User: The target is a bacterial Fido domain-containing protein, with this sequence: MRYLNFAELLAINWQIAAMRQMPYGILTRSAVEEALARPQTRIDDYEPFASVFEKAAVLLDSLMKSRPFLSGNILTALLAADVMLRLNGVCLKTQEEDLEQLQSISLLQMTIPQIADWLQMRSDAQTANSL

The starting minibinder is: MSEHKYEIVIGAPSIEELNEQLEKIKDFIKSEMPDVDVDYSEPTPFTDPSGKEMFLSTMTIRSKNDPDPGRKSKEILNNKYEDHPPR

The predicted pose of the binder on its target:
Amino acid sequence: MRYLNFAELLAINWQIAAMRQMPYGILTRSAVEEALARPQTRIDDYEPFASVFEKAAVLLDSLMKSRPFLSGNILTALLAADVMLRLNGVCLKTQEEDLEQLQSISLLQMTIPQIADWLQMRSDAQTANSL
Amino acid sequence: MSEHKYEIVIGAPSIEELNEQLEKIKDFIKSEMPDVDVDYSEPTPFTDPSGKEMFLSTMTIRSKNDPDPGRKSKEILNNKYEDHPPR
């Protein structure tokens, strides 16, 4: 299981801010670090977020709710989840209306299992390899 | 009597643009939180993974009266700069 690191997440947000001609900023460094750590949570041998989709969902949810960046938090959350899925052999296929749905209040009220299902419904396995 | 502080990082593609944004953000914070002091560091260059050069500054918000100046600072900045903030 490959996870995003701090530098990778920062680069995603800065790309988004640049494309949208918005200021760059990190408001809460600890919230960024927490969002990156949540997918890897273990309680003894138990993983609360066991599947790649649950792990991507908790990353997306954490970023959308904590809003640790000055701008671009919603799109950053989606692209961070997308990159995490791609690192693990899953290709996320989103449409323009999916981005609008993420920006709507309804996705901000979804549970982590519901977000995981939302991601899985929009995903294909790239190649069935374990590399 | 201890002074409490909160730090944020601000960035821009050029030093000129960075200084402009730093002054805007500083003035906004001071207008919303008149009792805080705000300063920021000299710009530092940063190159992202694609090779694009950015400039960064750390802005520090200090308060003697608020033990957690970051709580309100984050709230007002998110509300001003995010297009679609959650409740």

Every structure and every effect on binding discussed here is a computational prediction, not a measurement.

The first round is I10T+L77R+Y81F+E82R. On strand 1, I10 grazes the target's Y24, G25 and L70. On helix 2, L77 rests against target L27 and L70, and Y81 against P23 and L70. Loop residue E82 hydrogen-bonds to target N73. What happens?

Expert: Predicted affinity falls sharply, and the starting binder remains the working design. The variant has no reliable placement on the target, so its contacts are unknown. Putting a charge between two target leucines and reversing the charge at binder position 82 are both plausible causes, but the replacements cannot be judged separately.

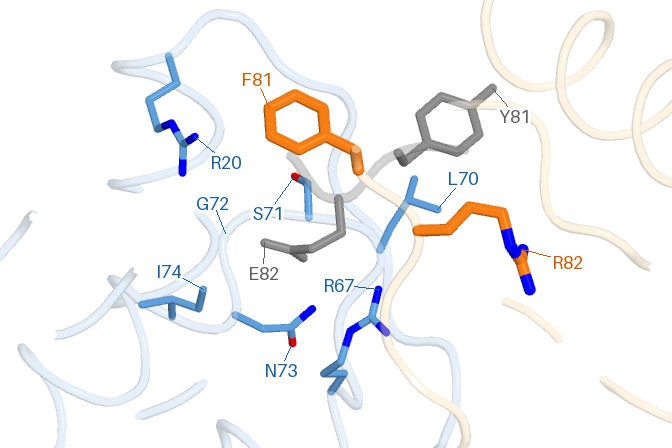
Y81F+E82R laid onto the earlier pose near target R67, L70 and N73, with old side chains gray, new ones orange and target residues blue. In every panel, a dashed line is a polar contact in that particular model; a bond that most other predictions lack is treated as absent in the text.

User: What about E82D alone? The glutamate lies against target N73 and hydrogen-bonds to it, backbone included.

Expert: This is predicted to boost binding, and it joins the working design. D82 keeps the N73 bonds and adds a salt bridge with target R67, a hydrogen bond to the G72 backbone and contact with S71. Aspartate is one carbon shorter, which probably seats the negative charge better against this target loop.

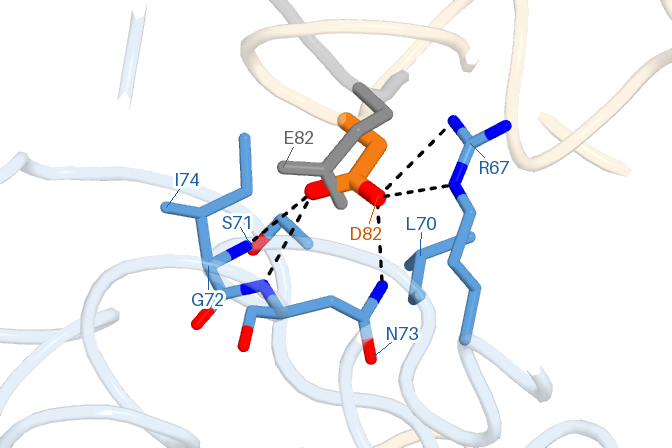
E82D with target R67, S71, G72 and N73.

User: Next is I8F, on strand 1, where the isoleucine leans on target L27.

Expert: Predicted affinity holds steady, so the replacement is not kept. F8 meets the same leucine, while the binder's K74 loses its hydrogen bonds to the backbone of target S66 and R67. Either hydrophobic side chain seems able to cover L27.

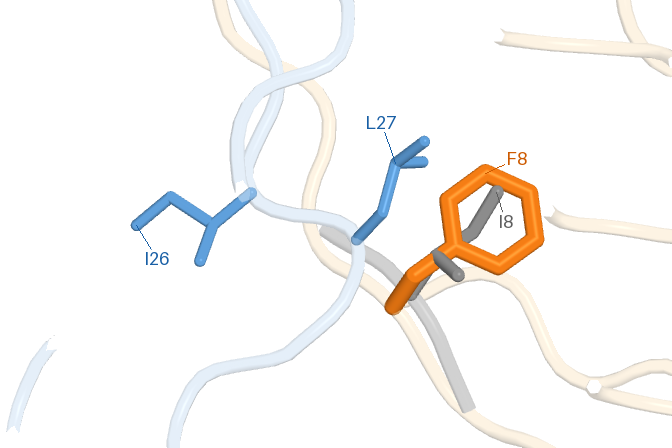
I8F beside target I26 and L27.

User: And A12L+Y81F+P86G+R87I? A12, on strand 1, brushes target W14 and Y24, and Y81 now touches target M22, P23 and L70. P86 and R87, in the binder's tail, have no lasting contacts.

Expert: Predicted binding is about the same, and the working design stands. L12 reaches target P23, which the binder's F81 and Q21 no longer touch. F81 keeps M22 and L70, G86 skims target Q103 and I105, and I87 stays free. The ring at position 81 may matter more than its hydroxyl, though the other replacements could mask a cost.

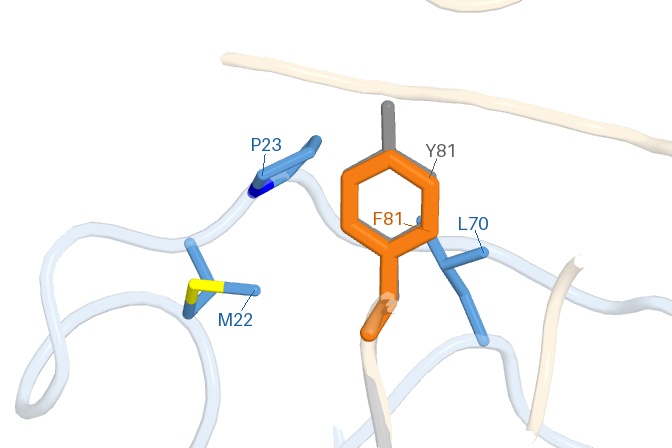
Y81F with target M22, P23 and L70.

User: What does P85G do? This tail proline makes no regular contact with the target.

Expert: It leaves predicted affinity essentially unchanged and is set aside. Glycine makes no regular contact either, so extra flexibility here appears to matter little.

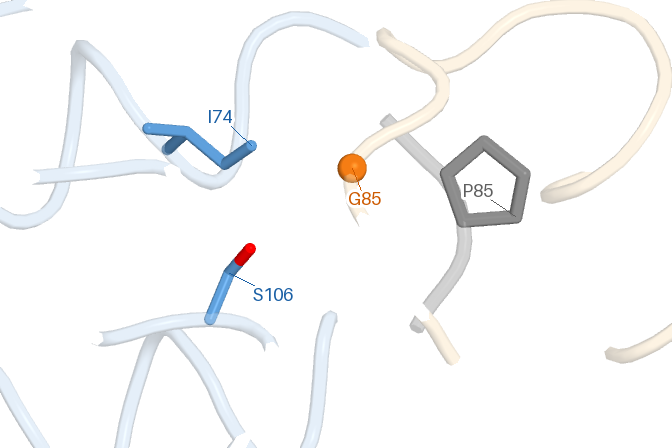
P85G near target I74 and S106, with the old binder laid onto the new pose.

User: Now take I8F+E75Q+N78H+P85G. I8 touches target L27, while E75, on helix 2, and P85 have no stable partners. N78, also on helix 2, lies against target R67 and hydrogen-bonds with R67 and the F69 backbone.

Expert: Predicted affinity rises, and all four enter the working design. H78 hydrogen-bonds to the backbone of target R67 and F69 and rests against both R67 and L27. F8 stays on L27, Q75 remains free and G85 grazes target I74. The binder's K74 trades its bonds to the target's S66 and R67 backbone for one to T28.

Histidine combines hydrogen bonding with a flat ring, which could suit this meeting of exposed backbone and leucine. Since I8F and P85G were each neutral alone, N78H is a reasonable guess for the cause, but its effect is not isolated.

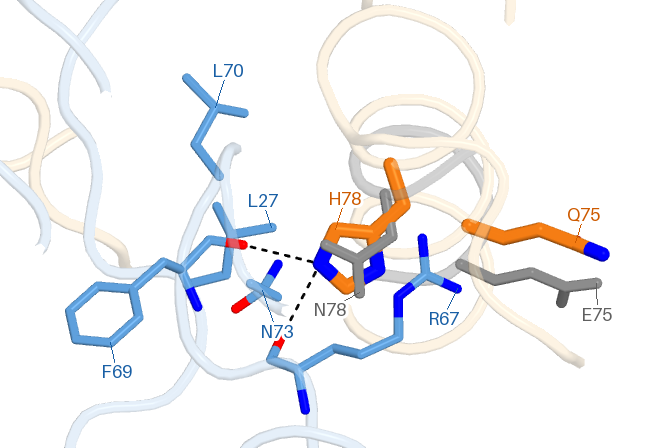
N78H+E75Q with target L27, R67 and F69.

User: How does A12F fare? The alanine only just reaches target W14.

Expert: No real change in binding is predicted, and A12 stays. F12 settles against target M22 and P23. Elsewhere, binder K52 hydrogen-bonds to target Q15, and binder P86 meets S104. The contacts do not explain why these additions bring no gain.

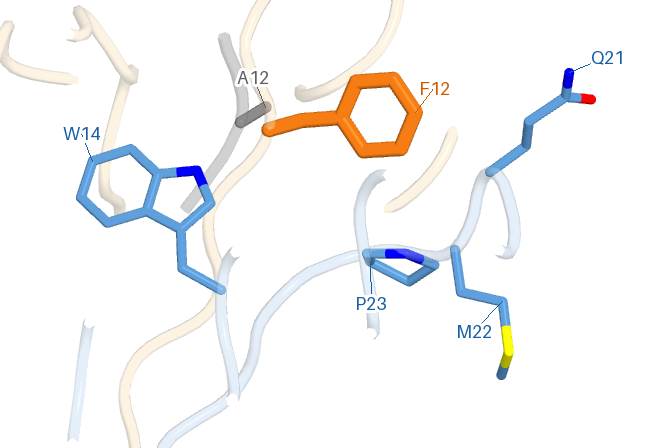
A12F with target W14, M22 and P23.

User: Consider E7V+D82I+D83P+R87I. E7, on strand 1, brushes target L27, and R87 brushes R67. D82 engages target R67 and S71 through N73, and its loop neighbor D83 forms a salt bridge with target R20.

Expert: The set is predicted to diminish binding greatly and is dropped. I82 merely grazes R67, and P83 loses hold of the target. V7 still skims L27, and I87 lies against target I74. The likely cost is removing both carboxylates, along with two salt bridges and the hydrogen bonds to the target loop, though the shares are unknown.

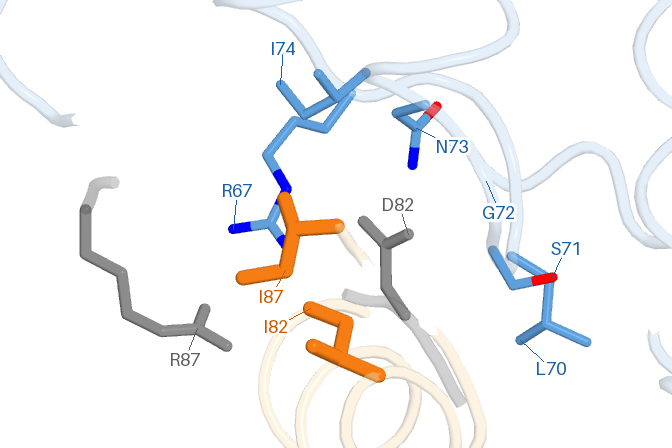
D82I+R87I with target R67, G72, N73 and I74.

User: What about F8I+V9L+K52N+D82P? F8 covers target L27, and V9 pairs its backbone with target I26. K52, on strand 4, lightly touches target W14, and D82 has its salt bridge and hydrogen bonds.

Expert: Predicted affinity falls, so none is kept. I8 still meets L27, L9 keeps the pairing and adds contact with I26, and N52 rests on W14. P82 only brushes target M22. Elsewhere in the binder, D48 meets target A11, K74 loses its bond to T28, and D83 takes over the bonds to the G72 and N73 backbone. That substitution may soften the loss of D82, which remains the likeliest cause.

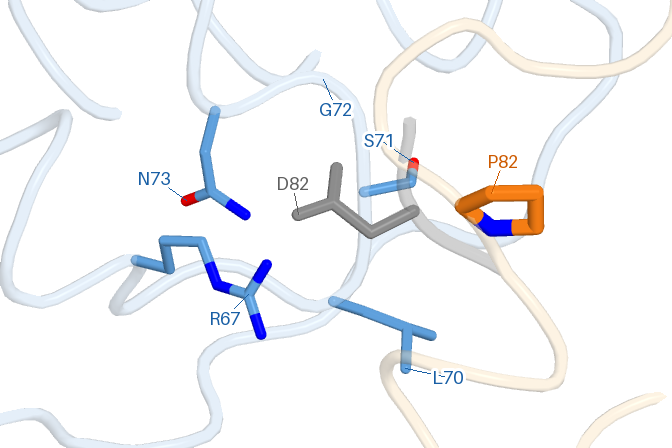
D82P with target R67, S71, G72 and N73.

User: Next comes Y81K alone. The tyrosine sits against target M22 and L70.

Expert: A steep fall in predicted affinity follows, and Y81 stays. No dependable binding arrangement emerges for the variant. A flexible, charged lysine is probably a poor substitute for a broad ring on this hydrophobic patch.

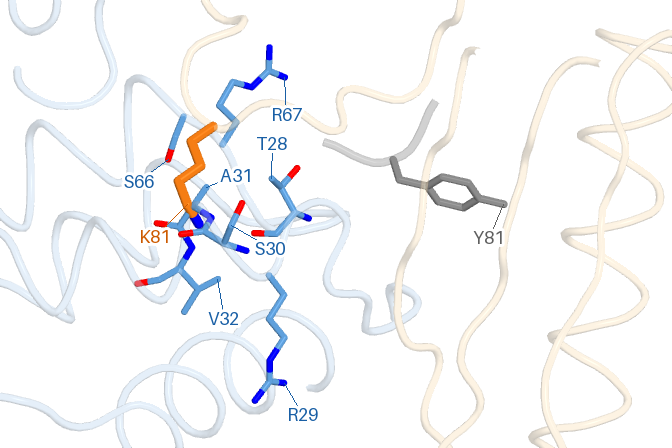
Y81K laid onto the earlier pose, with target T28 through V32, S66 and R67.

User: And Y6M+K52M+Y81F+R87I? Y6, on strand 1, touches target L27 and hydrogen-bonds to its backbone. Y81 covers target M22 and L70, while K52 and R87 graze target W14 and R67, respectively.

Expert: Together they are predicted to diminish binding, and the working design is unchanged. M6 touches L27 without the hydrogen bond, M52 and I87 have no lasting contacts, and F81 covers M22, P23 and L70. Binder K74 leaves L27 and bonds to the target's S66 backbone. Y81F and R87I appeared in a neutral set earlier, so suspicion leans toward the lost Y6 bond, without excluding K52M.

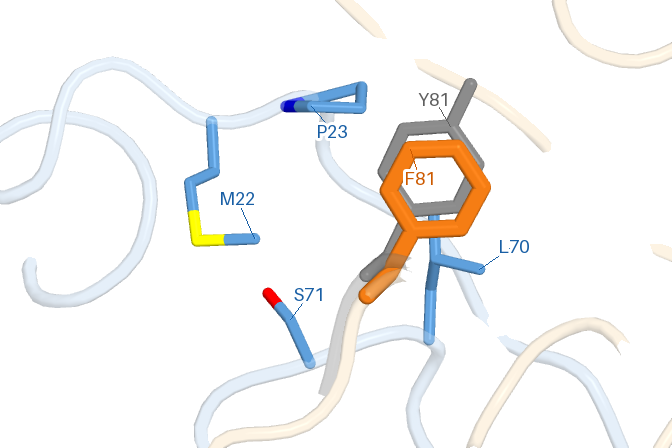
Y81F with target M22, P23 and L70.

User: What if G85P restores the tail proline? The glycine just skims target I74.

Expert: Predicted affinity stays level, and G85 is retained. P85 lies against target R67 to no evident benefit. This suggests that the glycine contributed little to the earlier gain.

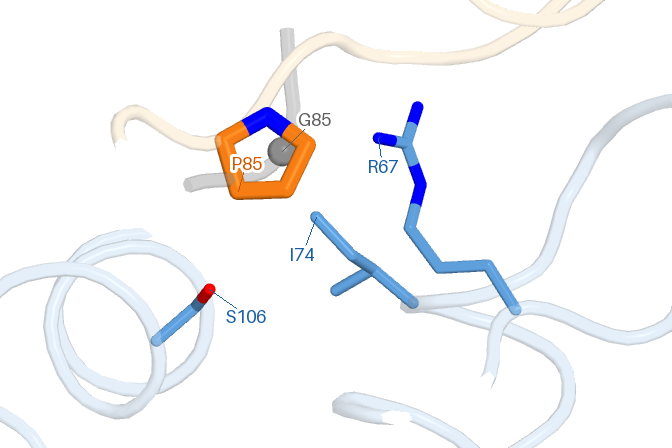
G85P with target R67, I74 and S106.

User: Now E7G+A12G+P13S+R87I. E7, A12 and R87 lightly touch target L27, W14 and R67, respectively. P13, in the loop after strand 1, has no firm contact in the working design.

Expert: The predicted effect on binding is negligible, and these are not adopted. G7 still grazes L27, G12 comes free and S13 brushes W14. I87 rests against target L75 and L99, and binder G85 forms a backbone hydrogen bond with target Q103, while binder M54 loses target Y24. Gains and losses may cancel, or these positions may simply be peripheral.

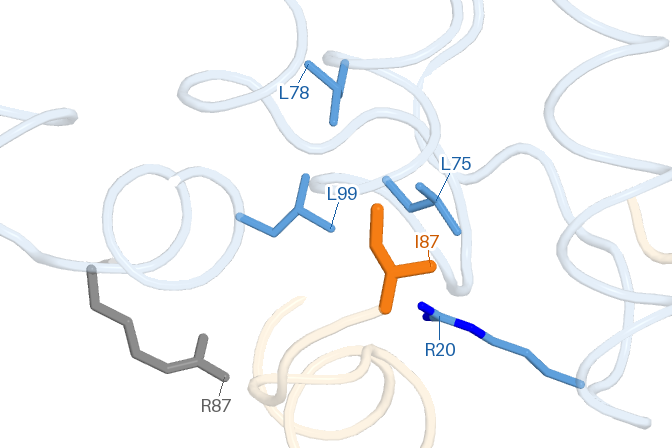
R87I near target L75 and L99, with the old binder laid onto the new pose.

User: How about F8M+P13R+Q21S+H78Y? F8 touches target L27, P13 is free, and Q21, on helix 1, rests against target P23. H78 contacts target L27 and R67 and bonds to the backbone of R67 and F69.

Expert: Here predicted affinity falls, and the set is discarded. M8 keeps L27, R13 skims target W14 and A18, and S21 scarcely reaches P23. Y78 still contacts L27 and R67, but its backbone partners are S66 and R67. The longer tyrosine may be unable to make the F69 bond that asparagine and histidine both form, although the other replacements could contribute.

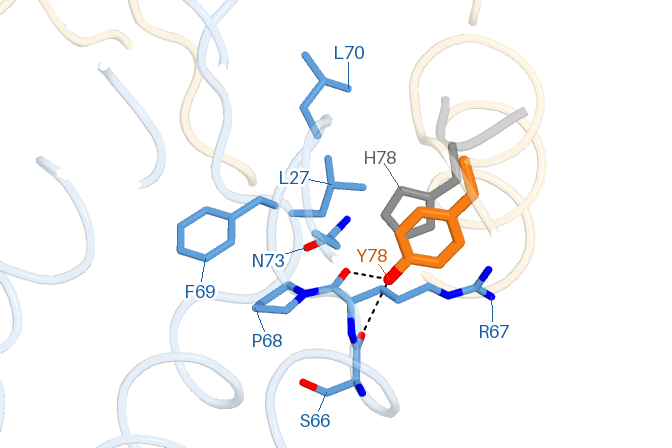
H78Y with target L27, S66, R67 and F69.

User: What does P49Y do? This loop proline sits against target A7.

Expert: Binding is predicted to be much as before, so P49 stays. Y49 lies against target E8 and A11 instead, apparently exchanging one modest contact on that helix for another.

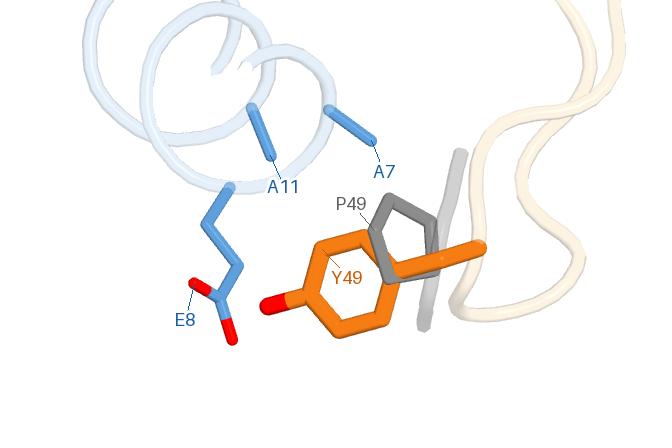
P49Y with target A7, E8 and A11.

User: And P86W, where the tail proline touches target L108?

Expert: Predicted affinity shows no appreciable shift, and the proline is retained. W86 only grazes target R20 and Q103, so the large ring seems to find no pocket.

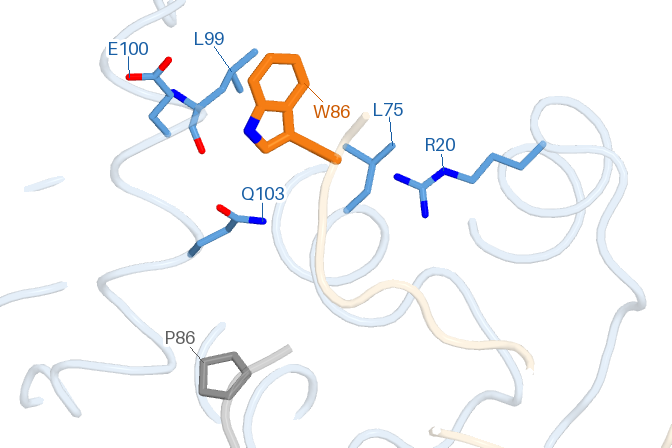
P86W near target R20 and Q103, with the old binder laid onto the new pose.

User: Which design is best overall?

Expert: The working design carrying I8F+E75Q+N78H+E82D+P85G has a confidently modelled interface and far higher predicted affinity than the start. Its sequence is: MSEHKYEFVIGAPSIEELNEQLEKIKDFIKSEMPDVDVDYSEPTPFTDPSGKEMFLSTMTIRSKNDPDPGRKSKQILHNKYDDHGPR

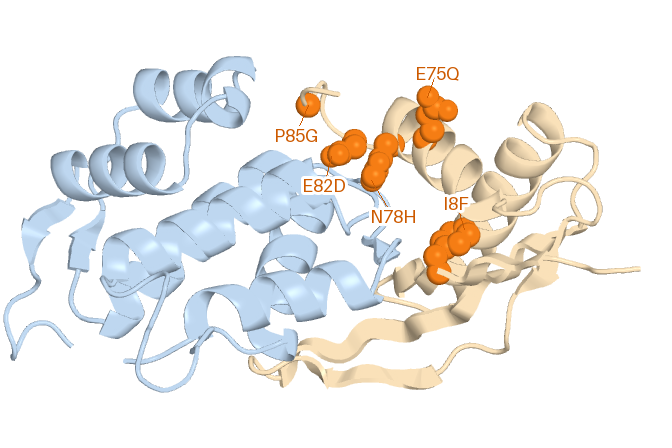
The final complex, with the target pale blue, the binder pale orange and side chains that differ from the start as orange spheres.

User: What does this target want from a binder?

Expert: The predictions favor a strand paired with the target's edge, as binder V9 and G11 pair with target I26 and Y24. Around it, binder Y6, F8 and L77 cover target L27, and binder M54 and L56 cover the W14 and Y24 patch. Position 8 accepts isoleucine or phenylalanine, while position 6 may need its hydrogen-bonding tyrosine.

The clearest preferences, each from a single replacement, are aspartate over glutamate at binder position 82, facing target R67 through N73, and tyrosine over lysine at 81, against target M22 and L70. Less certainly, the predictions favor histidine at 78, bonding to the target's R67 and F69 backbone, and an acid at 83 for target R20.

They argue against positive charge on the hydrophobic patches and against losing the acid at 82. Added bulk at binder positions 12, 49 and 86, or changed flexibility at 85, brings no predicted gain.